Nanobody substitutions against a Fis family transcriptional regulator

Target, a Fis family transcriptional regulator from Burkholderiaceae (possibly one domain of it): MVAACRASLPALSATIVPLSSPVSSMSRSSFRSASRRTSRKPRTREQLLPLPASKVRALSLEHHLALTALRGGHGSVEQMSVLLKVVYLVYFMAQAVHDPVDPGLLRTAEAALQCCGLRGHHQGCWTLSEADHDVLAQVLTLHDGQLGALPSFRYADGWARIHAFLASDAQSPLPDPADA
Starting binder, a nanobody numbered sequentially along the chain shown: QVQLQESGGGLVQAGGSLRLSCAASGRISSNWYMGWFRQAPGKEREFVATINLSGGTTYYTDSVKGRFTISRDNAKNTVYLQMNSLKPDDTAVYYCAAYEYNLLKSLFSDIEYYWGQGTQVTVSS

The predicted pose of the binder on its target:
């Protein structure tokens, strides 16, 4: 009865986009010399292992609950932001290990969340369609596999690439199909 | 700078059809959106339909779903709004818009729209 697209778009604040991100493993080293431009620190053993199983389960739960909330009409811009970051993490983490994840799937997932955001912006409605939900569920399933299998430095590097994207002029980190 | 040229507006009887066109010139990347907004006399400008130029995903306001179809021709940098089963309530000035959008970047800044000049659509009963 109440899954209506009637909530007005709230003013957004700095507290609206809480990131469930690890402490960045990519830190600026202290300045030693003007000529040093690369990290020369080897990866630690912890960085070479996947995230702990309990953390993987917590992240997966957060992602799948966000998707359920959006499908049920109980979501917000916060859940959409979480899911869009996961779409980009899937891309970055797959690219890092040359996993042939379908870029068309990721573009469709991106477009679903972006159109939902535009709909919320224009009409105050934050609901995903069934087809859009199914596309995003596939992306979340891929990400669950990445979290369980890939070294944790790949996850940390994925977040570093999200932050680089946010600082850039680009509007998407995904490859443009017109260029392919 | 992007410039938008609209065409296809006019007077039509209720139940009739019109096709609006919007041609863009200037730098448009395929990650952009192009779409239509409308403004009836005494009302705020309202969203009608948009299409993502990269993936072709469309979105429509509820009052036009099933009656209006937005489409694109990326080779001509042109979008079309096919308007069928027109009603007097569809009477408005229709504006083409072009814009970039990413949810993660636009949360804290206004969307920077490029607007056409508008084309009048009048649906008589």
């Amino acid at each position: 009865m109440v899954a209506a697209c009637r909530a007005s778009l709230p003013a957004l604040s700095a507290t609206i986009v809480p990131l469930s991100s690890p402490v960045s493993s990519m830190s600026r080293s202290s300045f030693r010399s003007a000529s040093r431009r690369t990290s020369r620190k080897p990866r630690t053993r912890e960085q070479l292992l996947p995230l702990p199983a309990s953390k993987v389960r917590a992240l997966s739960l957060e992602h799948h609950l966000a998707l359920t909330a959006l499908r049920g009409g109980h979501g917000s811009v916060e859940q959409m932001s979480v899911l869009l970051k996961v779409v980009y993490l899937v891309y970055f983490m797959a690219q890092a290990v040359h996993d042939p994840v379908d870029p068309g799937l990721l573009r469709t997932a991106e477009a679903a969340l972006q159109c939902c955001g535009l709909r919320g912006h224009h009409q105050g409605c934050w609901t995903l369609s069934e087809a859009d939900h199914d596309v995003l569920a596939q992306v979340l399933t891929l990400h669950d596999g990445q979290l369980g299998a890939l070294p944790s430095f790949r996850y940390a590097d994925g977040w570093a690439r999200i932050h680089a994207f946010l600082a850039s002029d680009a509007q998407s980190p995904l490859p443009d199909p017109a260029d392919a | 700078q992007v410039q938008l040229q609209e065409s296809g507006g006019g007077l039509v009887q209720a139940g009739g059809s019109l096709r609006l066109s919007c041609a863009a010139s200037g730098r448009i990347s395929s990650n952009w959106y192009m779409g239509w907004f409308r403004q009836a006399p005494g009302k705020e400008r309202e969203f009608v339909a948009t299409i993502n130029l990269s993936g072709g995903t469309t979105y429509y306001t509820d009052s036009v779903k099933g009656r209006f179809t937005i489409s694109r021709d990326n080779a001509k940098n042109t979008v079309y709004l096919q308007m069928n089963s027109l009603k007097p309530d569809d009477t408005a000035v229709y504006y083409c818009a072009a814009y970039e959008y990413n949810l993660l970047k636009s949360l804290f800044s206004d969307i920077e729209y490029y607007w056409g000049q508008g084309t009048q659509v009048t649906v008589s009963s």
Structures and outcomes alike are computed here, not measured, and any of them could be wrong.

1. The first candidate carries Y113W, late in the binder's CDR3 loop. In the starting design, Tyr113 makes only slight contact with the target's His122. It is through Y113W that the binder is modified, and its predicted affinity for the target falls by a large margin. The starting design remains the running best. The model gives no reliable placement for Trp113, so there are no new contacts to read and the cause stays open. Tryptophan is bulkier than tyrosine and lacks its hydroxyl, but nothing here shows which difference matters, if either does.

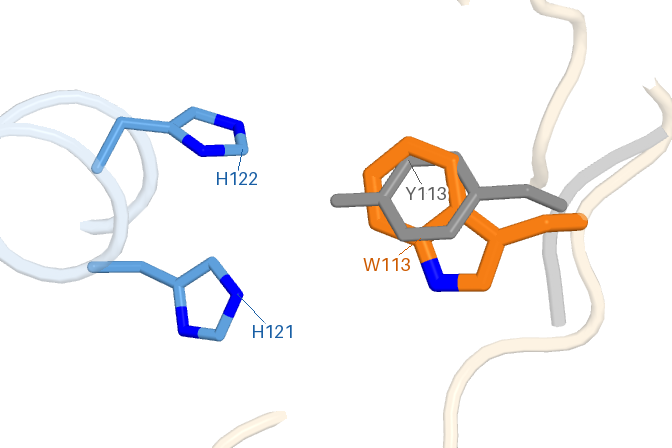
Close-up of Y113W laid onto the earlier design's pose, with the old side chain gray, the new one orange, and the target's His121 and His122 blue. Throughout, dashed lines are the polar contacts of just the one model drawn; the discussion ignores those that don't recur across predictions.

2. The next substitution is Y59L, in CDR2. Tyr59 sits against the target's Cys115 and Arg119 and hydrogen-bonds to Gln123. Shown here is this binder carrying Y59L, which is predicted to outperform the running best in binding the target, and by a wide margin. It becomes the running best, so Leu59 is carried forward. Leu59 keeps Cys115 and Arg119 and adds Leu118, while the bond to Gln123 goes. The pose also shifts: the binder's Tyr101 now touches Gly117, Tyr113 hydrogen-bonds to His121, and Lys105 loses its contact with Leu166. A likely reason is that an apolar side chain suits the greasy surface of Leu118 and Cys115.

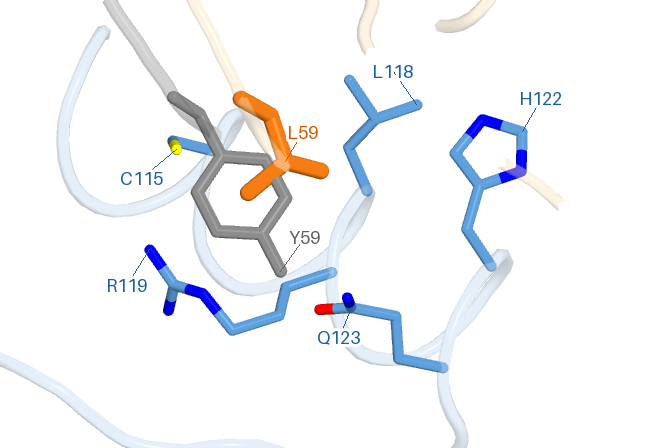
Close-up of Y59L with the target's Cys115, Leu118, Arg119, His122 and Gln123.

3. L104F enlarges a side chain in the middle of CDR3. Leu104 lies among the target's Ser81, Leu84, Lys85, Tyr88 and Leu166. Affinity annotation (L104F): predicted decline from the running best. The Leu59 design keeps its place. Phe104 reaches Ile162 and Phe165 but leaves Ser81. Around it, Tyr33 gains a hydrogen bond to Gln114, Tyr101 touches His121, and Leu103 moves onto Gln114. In exchange, Leu103 loses Met80 and its backbone hydrogen bond to Gln114, and Tyr113 loses its bond to His121. The larger ring finds apolar company, so the cost may lie in the disturbed neighbors.

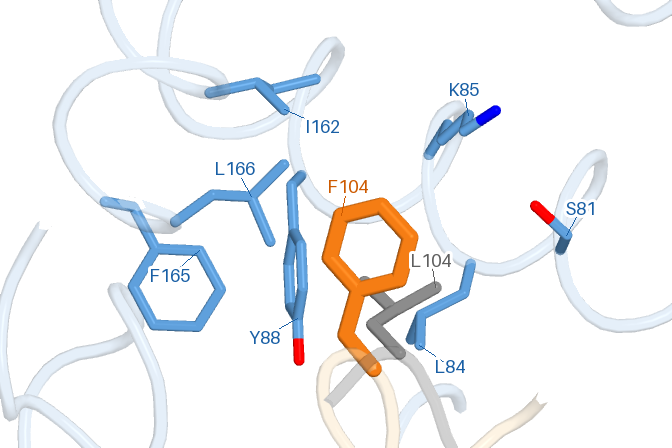
Close-up of L104F with the target's Ser81, Leu84, Lys85, Tyr88, Ile162, Phe165 and Leu166.

4. F108Y adds one hydroxyl to a CDR3 ring. Phe108 has no steady contact with the target. Judged against the running best, F108Y confers improved binding to the target, according to the prediction. The gain is plain but not large, and Tyr108 joins Leu59 in the running best. Tyr108 has no steady contact either; the only listed change is that the binder's Tyr101 now touches His121. That is too little to explain the result.

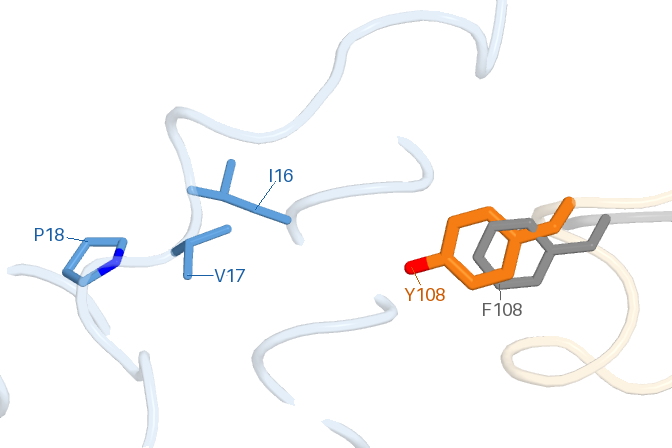
Close-up of F108Y with the target's Ile16, Val17 and Pro18.

5. L104F returns, this time with Tyr108 present. Leu104 still touches Ser81, Leu84, Lys85, Tyr88 and Leu166. Looked at L104F today, on the newer background. Predicted call: sharply reduces binding. Leu104 stays in the running best. Phe104 again gives up Ser81 and gains Phe165. Tyr33 gains a hydrogen bond to Gln114, Leu103 touches Gln114, and Lys105 touches Leu166. As the pose shifts, however, three hydrogen bonds vanish: from the backbone of Tyr60 to Gln123, from Tyr101 to the backbone of Gly117, and from Asn102 to the backbone of Gln171. Those losses may outweigh the added apolar contact.

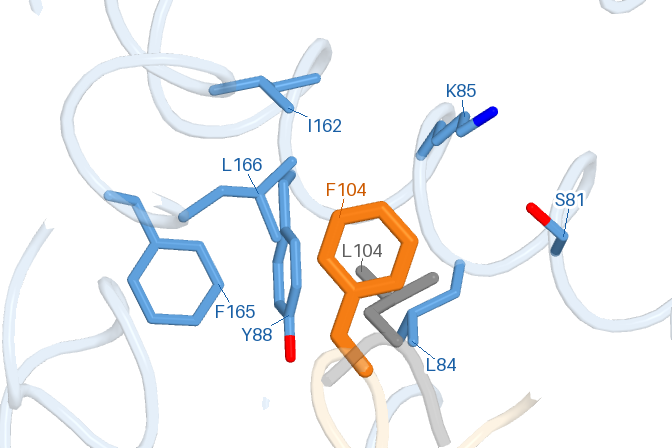
Close-up of L104F with the target's Ser81, Leu84, Lys85, Tyr88, Ile162, Phe165 and Leu166.

6. N102R puts a long, positively charged side chain in CDR3. Asn102 hydrogen-bonds to the target's Gln171, through both that residue's backbone and its side chain. It is through N102R that the binder is modified, and its affinity for the target is predicted to fall steeply. Asn102 is retained. Arg102 turns to Asp169, touching it and bonding to its backbone, and both bonds to Gln171 are gone. The pose shifts too, costing the backbone hydrogen bonds of Tyr60 to Gln123 and Leu103 to Gln114. Being near an acidic residue does not appear to repay the loss of asparagine's compact polar fit.

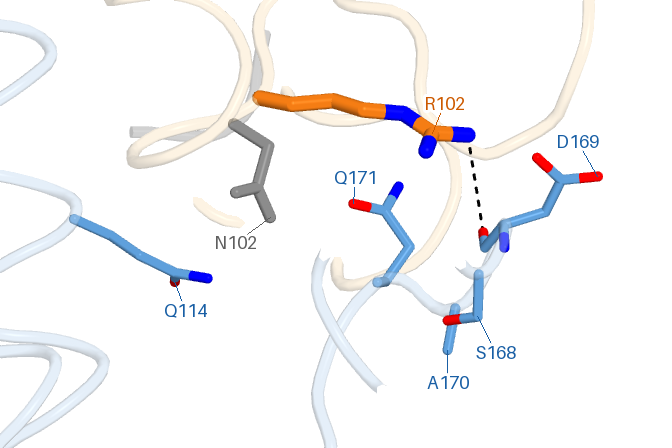
Close-up of N102R with the target's Gln114, Ser168, Asp169, Ala170 and Gln171.

7. Y101W exchanges one CDR3 aromatic for a larger one. Tyr101 rests on Gly117, Leu118 and His121 and hydrogen-bonds to the backbone of Gly117. Shown here is this binder carrying Y101W, which is predicted to underperform the running best by a wide margin. Tyr101 stays. Trp101 keeps all three neighbors and adds Gln114, but its hydrogen bond now goes to the backbone of Gln114 instead of Gly117. Glu100 gains contact with Gln171 and Asn102 a bond to Tyr88, while Tyr99 loses His122. The contact list alone does not account for so large a drop; the extra bulk may fit poorly.

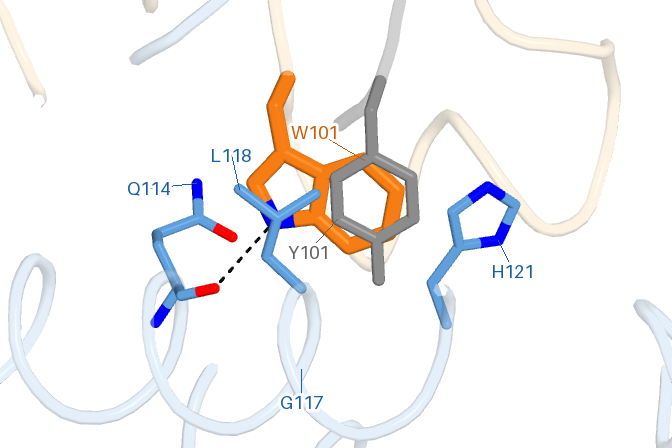
Close-up of Y101W with the target's Gln114, Gly117, Leu118 and His121.

8. This candidate combines L103A with L104F, adjacent in CDR3. Leu103 touches Met80, Leu84 and Leu113 and makes a backbone hydrogen bond to Gln114; Leu104 touches Ser81, Leu84, Lys85, Tyr88 and Leu166. Affinity annotation (L103A, L104F): large predicted improvement over the running best. Both changes are carried forward with Leu59 and Tyr108. Ala103 keeps Met80 and the backbone bond, and Phe104 spans Leu84, Lys85, Tyr88, Ile162, Phe165 and Leu166. Tyr33 also bonds to Gln114. On this same background L104F alone did badly, so Ala103 seems to be what lets Phe104 pay off, perhaps by freeing space. L103A alone is untested.

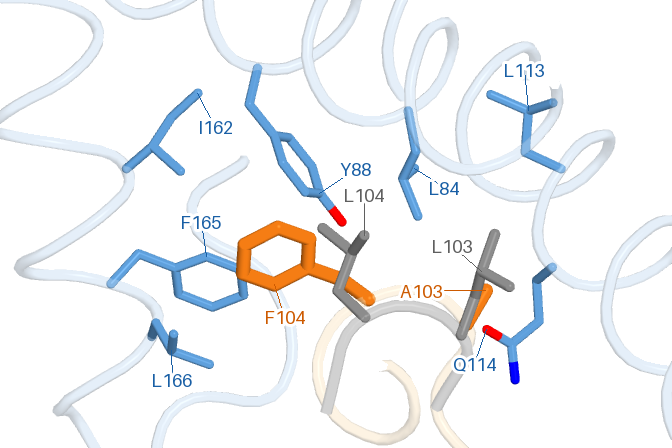
Close-up of L103A and L104F with the target's Leu84, Tyr88, Leu113, Gln114, Ile162, Phe165 and Leu166.

9. F104W widens the new aromatic. Phe104 touches Leu84, Lys85, Tyr88, Ile162, Phe165 and Leu166. Judged against the running best, F104W confers diminished binding to the target, as predicted by the model. Phe104 stays. Trp104 touches the same six residues, but the pose shifts: Asn31 loses contact with Gln171, and Lys105 loses both its contact with Phe165 and its hydrogen bond to that residue's backbone. The pocket may accept the larger ring only at its neighbors' expense.

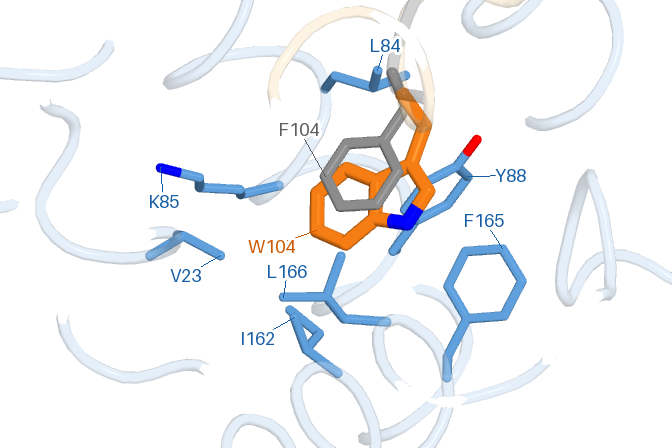
Close-up of F104W with the target's Val23, Leu84, Lys85, Tyr88, Ile162, Phe165 and Leu166.

10. K105R swaps one positive charge for another in CDR3. Lys105 hydrogen-bonds to the backbones of Phe165, Leu166, Ser168 and Ala170, and rests on Phe165 and Leu166. Looked at K105R today. Predicted call: does next to nothing to binding. Lysine is kept. Arg105 retains all four backbone partners, loses contact with Phe165 and adds a bond to the side chain of Ser168. The shared charge and similar length probably explain the even result.

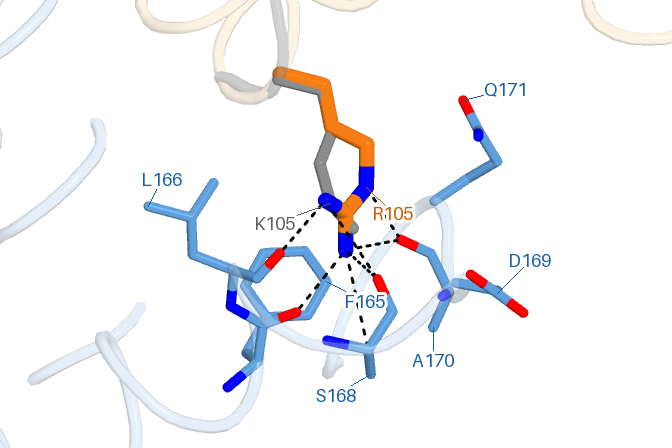
Close-up of K105R with the target's Phe165, Leu166, Ser168, Asp169, Ala170 and Gln171.

11. Y33S removes an aromatic ring from CDR1. Tyr33 hydrogen-bonds to Gln114 and lies on Leu118. It is through Y33S that the binder is modified, and its predicted affinity for the target falls. Tyr33 remains. Ser33 has no steady contact with the target. Phe47 does gain Gln123, and Tyr108 a bond to the backbone of Val17, but serine is probably too small to replace what the tyrosine provided.

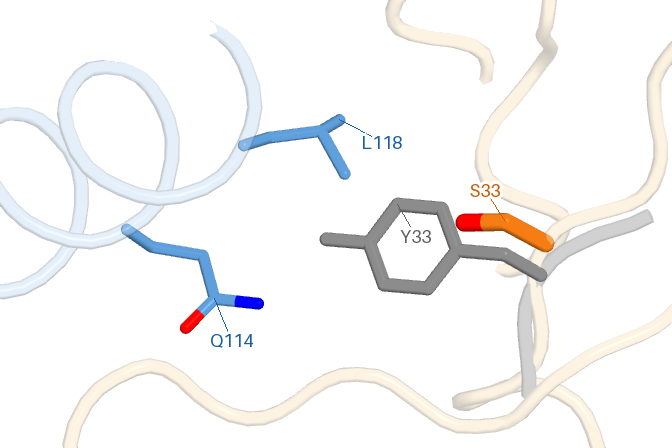
Close-up of Y33S with the target's Gln114 and Leu118.

12. N31H also lies in CDR1. Asn31 touches Gln171 and hydrogen-bonds to it. Shown here is this binder carrying N31H, which is predicted to roughly match the running best in binding the target. Asn31 is kept. His31 still touches Gln171 but no longer bonds to it, and Glu100 loses its own bond to the same residue. Apparently the contact matters more here than the bond.

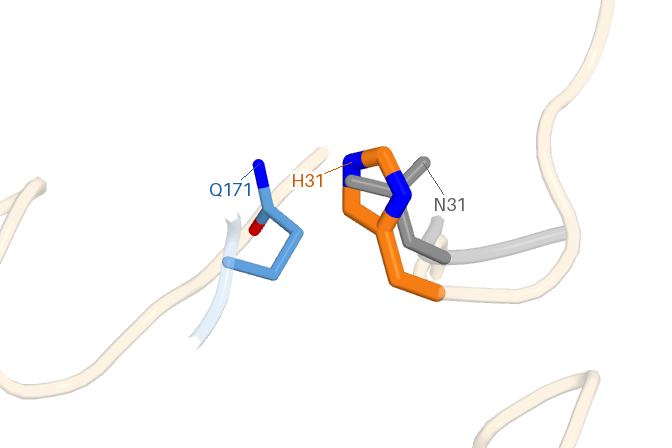
Close-up of N31H with the target's Gln171.

13. Y101P and N102H arrive together. Tyr101 touches Gln114, Gly117 and Leu118, with a backbone hydrogen bond to Gln114 and a side-chain bond to the backbone of Gly117; Asn102 bonds to the backbone and side chain of Gln171. Affinity annotation (Y101P, N102H): steep predicted decline from the running best. Neither change is kept. The model cannot place either new residue with confidence. Proline has neither tyrosine's ring nor its hydroxyl, which may contribute, but the two effects cannot be separated.

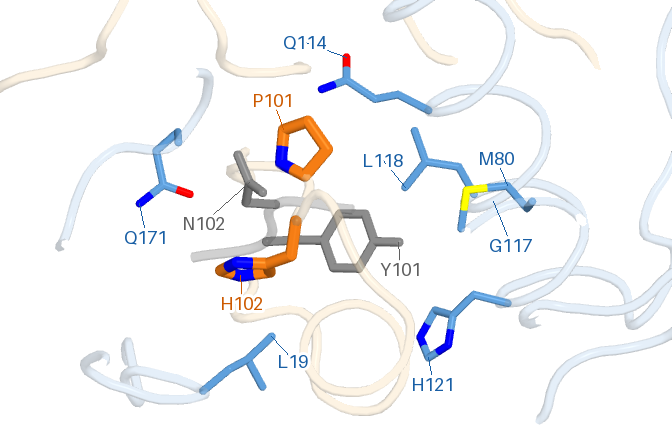
Close-up of Y101P and N102H with the target's Leu19, Met80, Gln114, Gly117, Leu118, His121 and Gln171.

14. Y101E and F104V alter two of the aromatics in CDR3. Tyr101 has the contacts just described, and Phe104 still fills its pocket from Leu84 to Leu166. Judged against the running best, Y101E with F104V confers much diminished binding to the target, by prediction. Both aromatics stay. Again the new side chains have no dependable placement. The pair trades two rings for a charge and a smaller apolar group, a plausible cause, though the share of each is unknown.

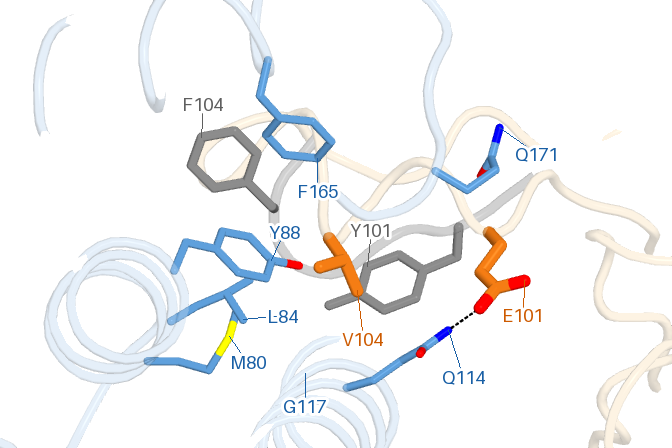
Close-up of Y101E and F104V with the target's Met80, Leu84, Tyr88, Gln114, Gly117, Phe165 and Gln171.

15. E100I and D110N each remove a negative charge from CDR3. Glu100 hydrogen-bonds to Gln171; Asp110 only grazes Ala14 and Ile16. Looked at E100I with D110N today. Predicted call: strongly reduces binding. Both acids are retained. Ile100 touches Gln171 but cannot hydrogen-bond through its side chain, and Asn110 just grazes Ala14. Asn31 loses its bond to Gln171, Tyr108 its contact with Val17, and Tyr113 its contact with His121. The lost polar link at Gln171 may matter, but the pair does not isolate it.

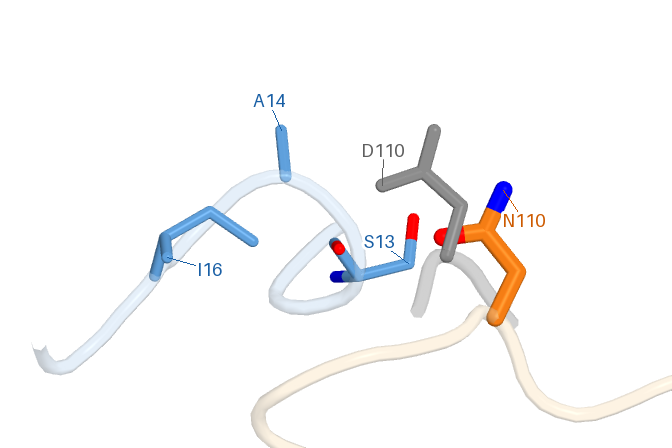
Close-up of D110N with the target's Ser13, Ala14 and Ile16.

16. N102K tests a second positive charge at this position. Asn102 still makes its two hydrogen bonds to Gln171. It is through N102K that the binder is modified, and its affinity for the target is predicted to fall far. Asparagine stays. Lys102 touches Gln171 without bonding to it, and Tyr108 loses Val17 and Pro18. As with arginine, a longer charged chain seems a poor substitute for a short, neutral, polar one.

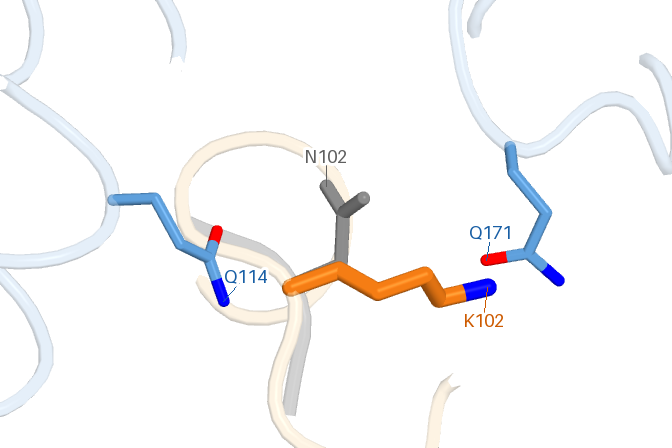
Close-up of N102K with the target's Gln114 and Gln171.

17. D110I and Y113E change the end of CDR3. Asp110 grazes Ala14 and Ile16, while Tyr113 touches His121 and hydrogen-bonds to it. Shown here is this binder carrying D110I and Y113E, which is predicted to underperform the running best by a wide margin. Neither is adopted. Both new residues lack steady target contact, and Leu59 loses Gln123. Losing the aromatic link to His121 is a likely factor, but the contribution of D110I is unresolved.

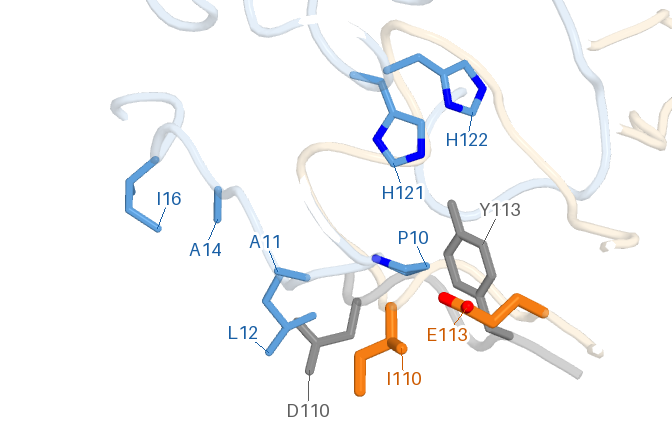
Close-up of D110I and Y113E with the target's Pro10, Ala11, Leu12, Ala14, Ile16, His121 and His122.

The overall best is the candidate from paragraph 8, carrying Y59L, L103A, L104F and F108Y, and it is predicted to bind far better than the start.
Final binder: QVQLQESGGGLVQAGGSLRLSCAASGRISSNWYMGWFRQAPGKEREFVATINLSGGTTLYTDSVKGRFTISRDNAKNTVYLQMNSLKPDDTAVYYCAAYEYNAFKSLYSDIEYYWGQGTQVTVSS

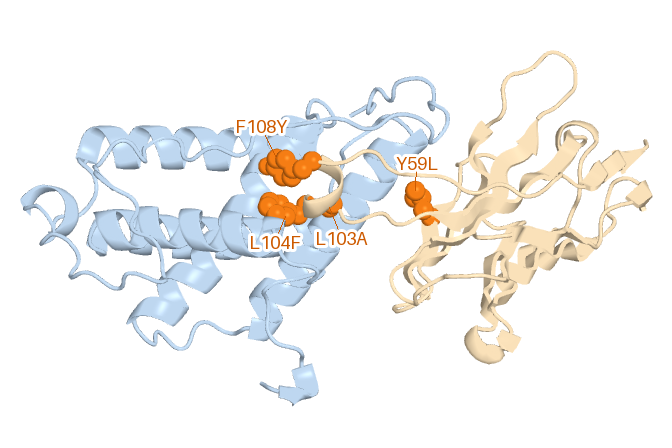
The whole final complex, target pale blue and binder pale orange, with the side chains that differ from the start as orange spheres.

What this target wants from a binder, as far as the predictions favor it, is a CDR3 with an aromatic anchor and well-matched neighbors. Position 104 serves the apolar pocket around Leu84, Tyr88, Ile162, Phe165 and Leu166. Phenylalanine is favored there, but only with alanine at 103; beside Leu103 it did poorly twice, and tryptophan is too much even with the alanine. Position 102 favors asparagine, facing Gln171, and both long positive side chains fared badly. Position 101 favors tyrosine against Gln114, Gly117 and Leu118: tryptophan failed alone, while proline and glutamate failed only in pairs.

Elsewhere, position 59 favors leucine near Cys115 and Leu118, and position 33 favors tyrosine over serine. Position 105 accepts lysine or arginine for the backbones from Phe165 to Ala170, and position 31 accepts asparagine or histidine beside Gln171. Tyrosine is preferred to phenylalanine at 108, for reasons the contacts leave unclear. At 113, tyrosine is the safer choice: tryptophan did badly in the starting design, and glutamate did badly alongside another change. Positions 100 and 110 were altered only in pairs, so keeping their acids is a cautious default, not an established rule.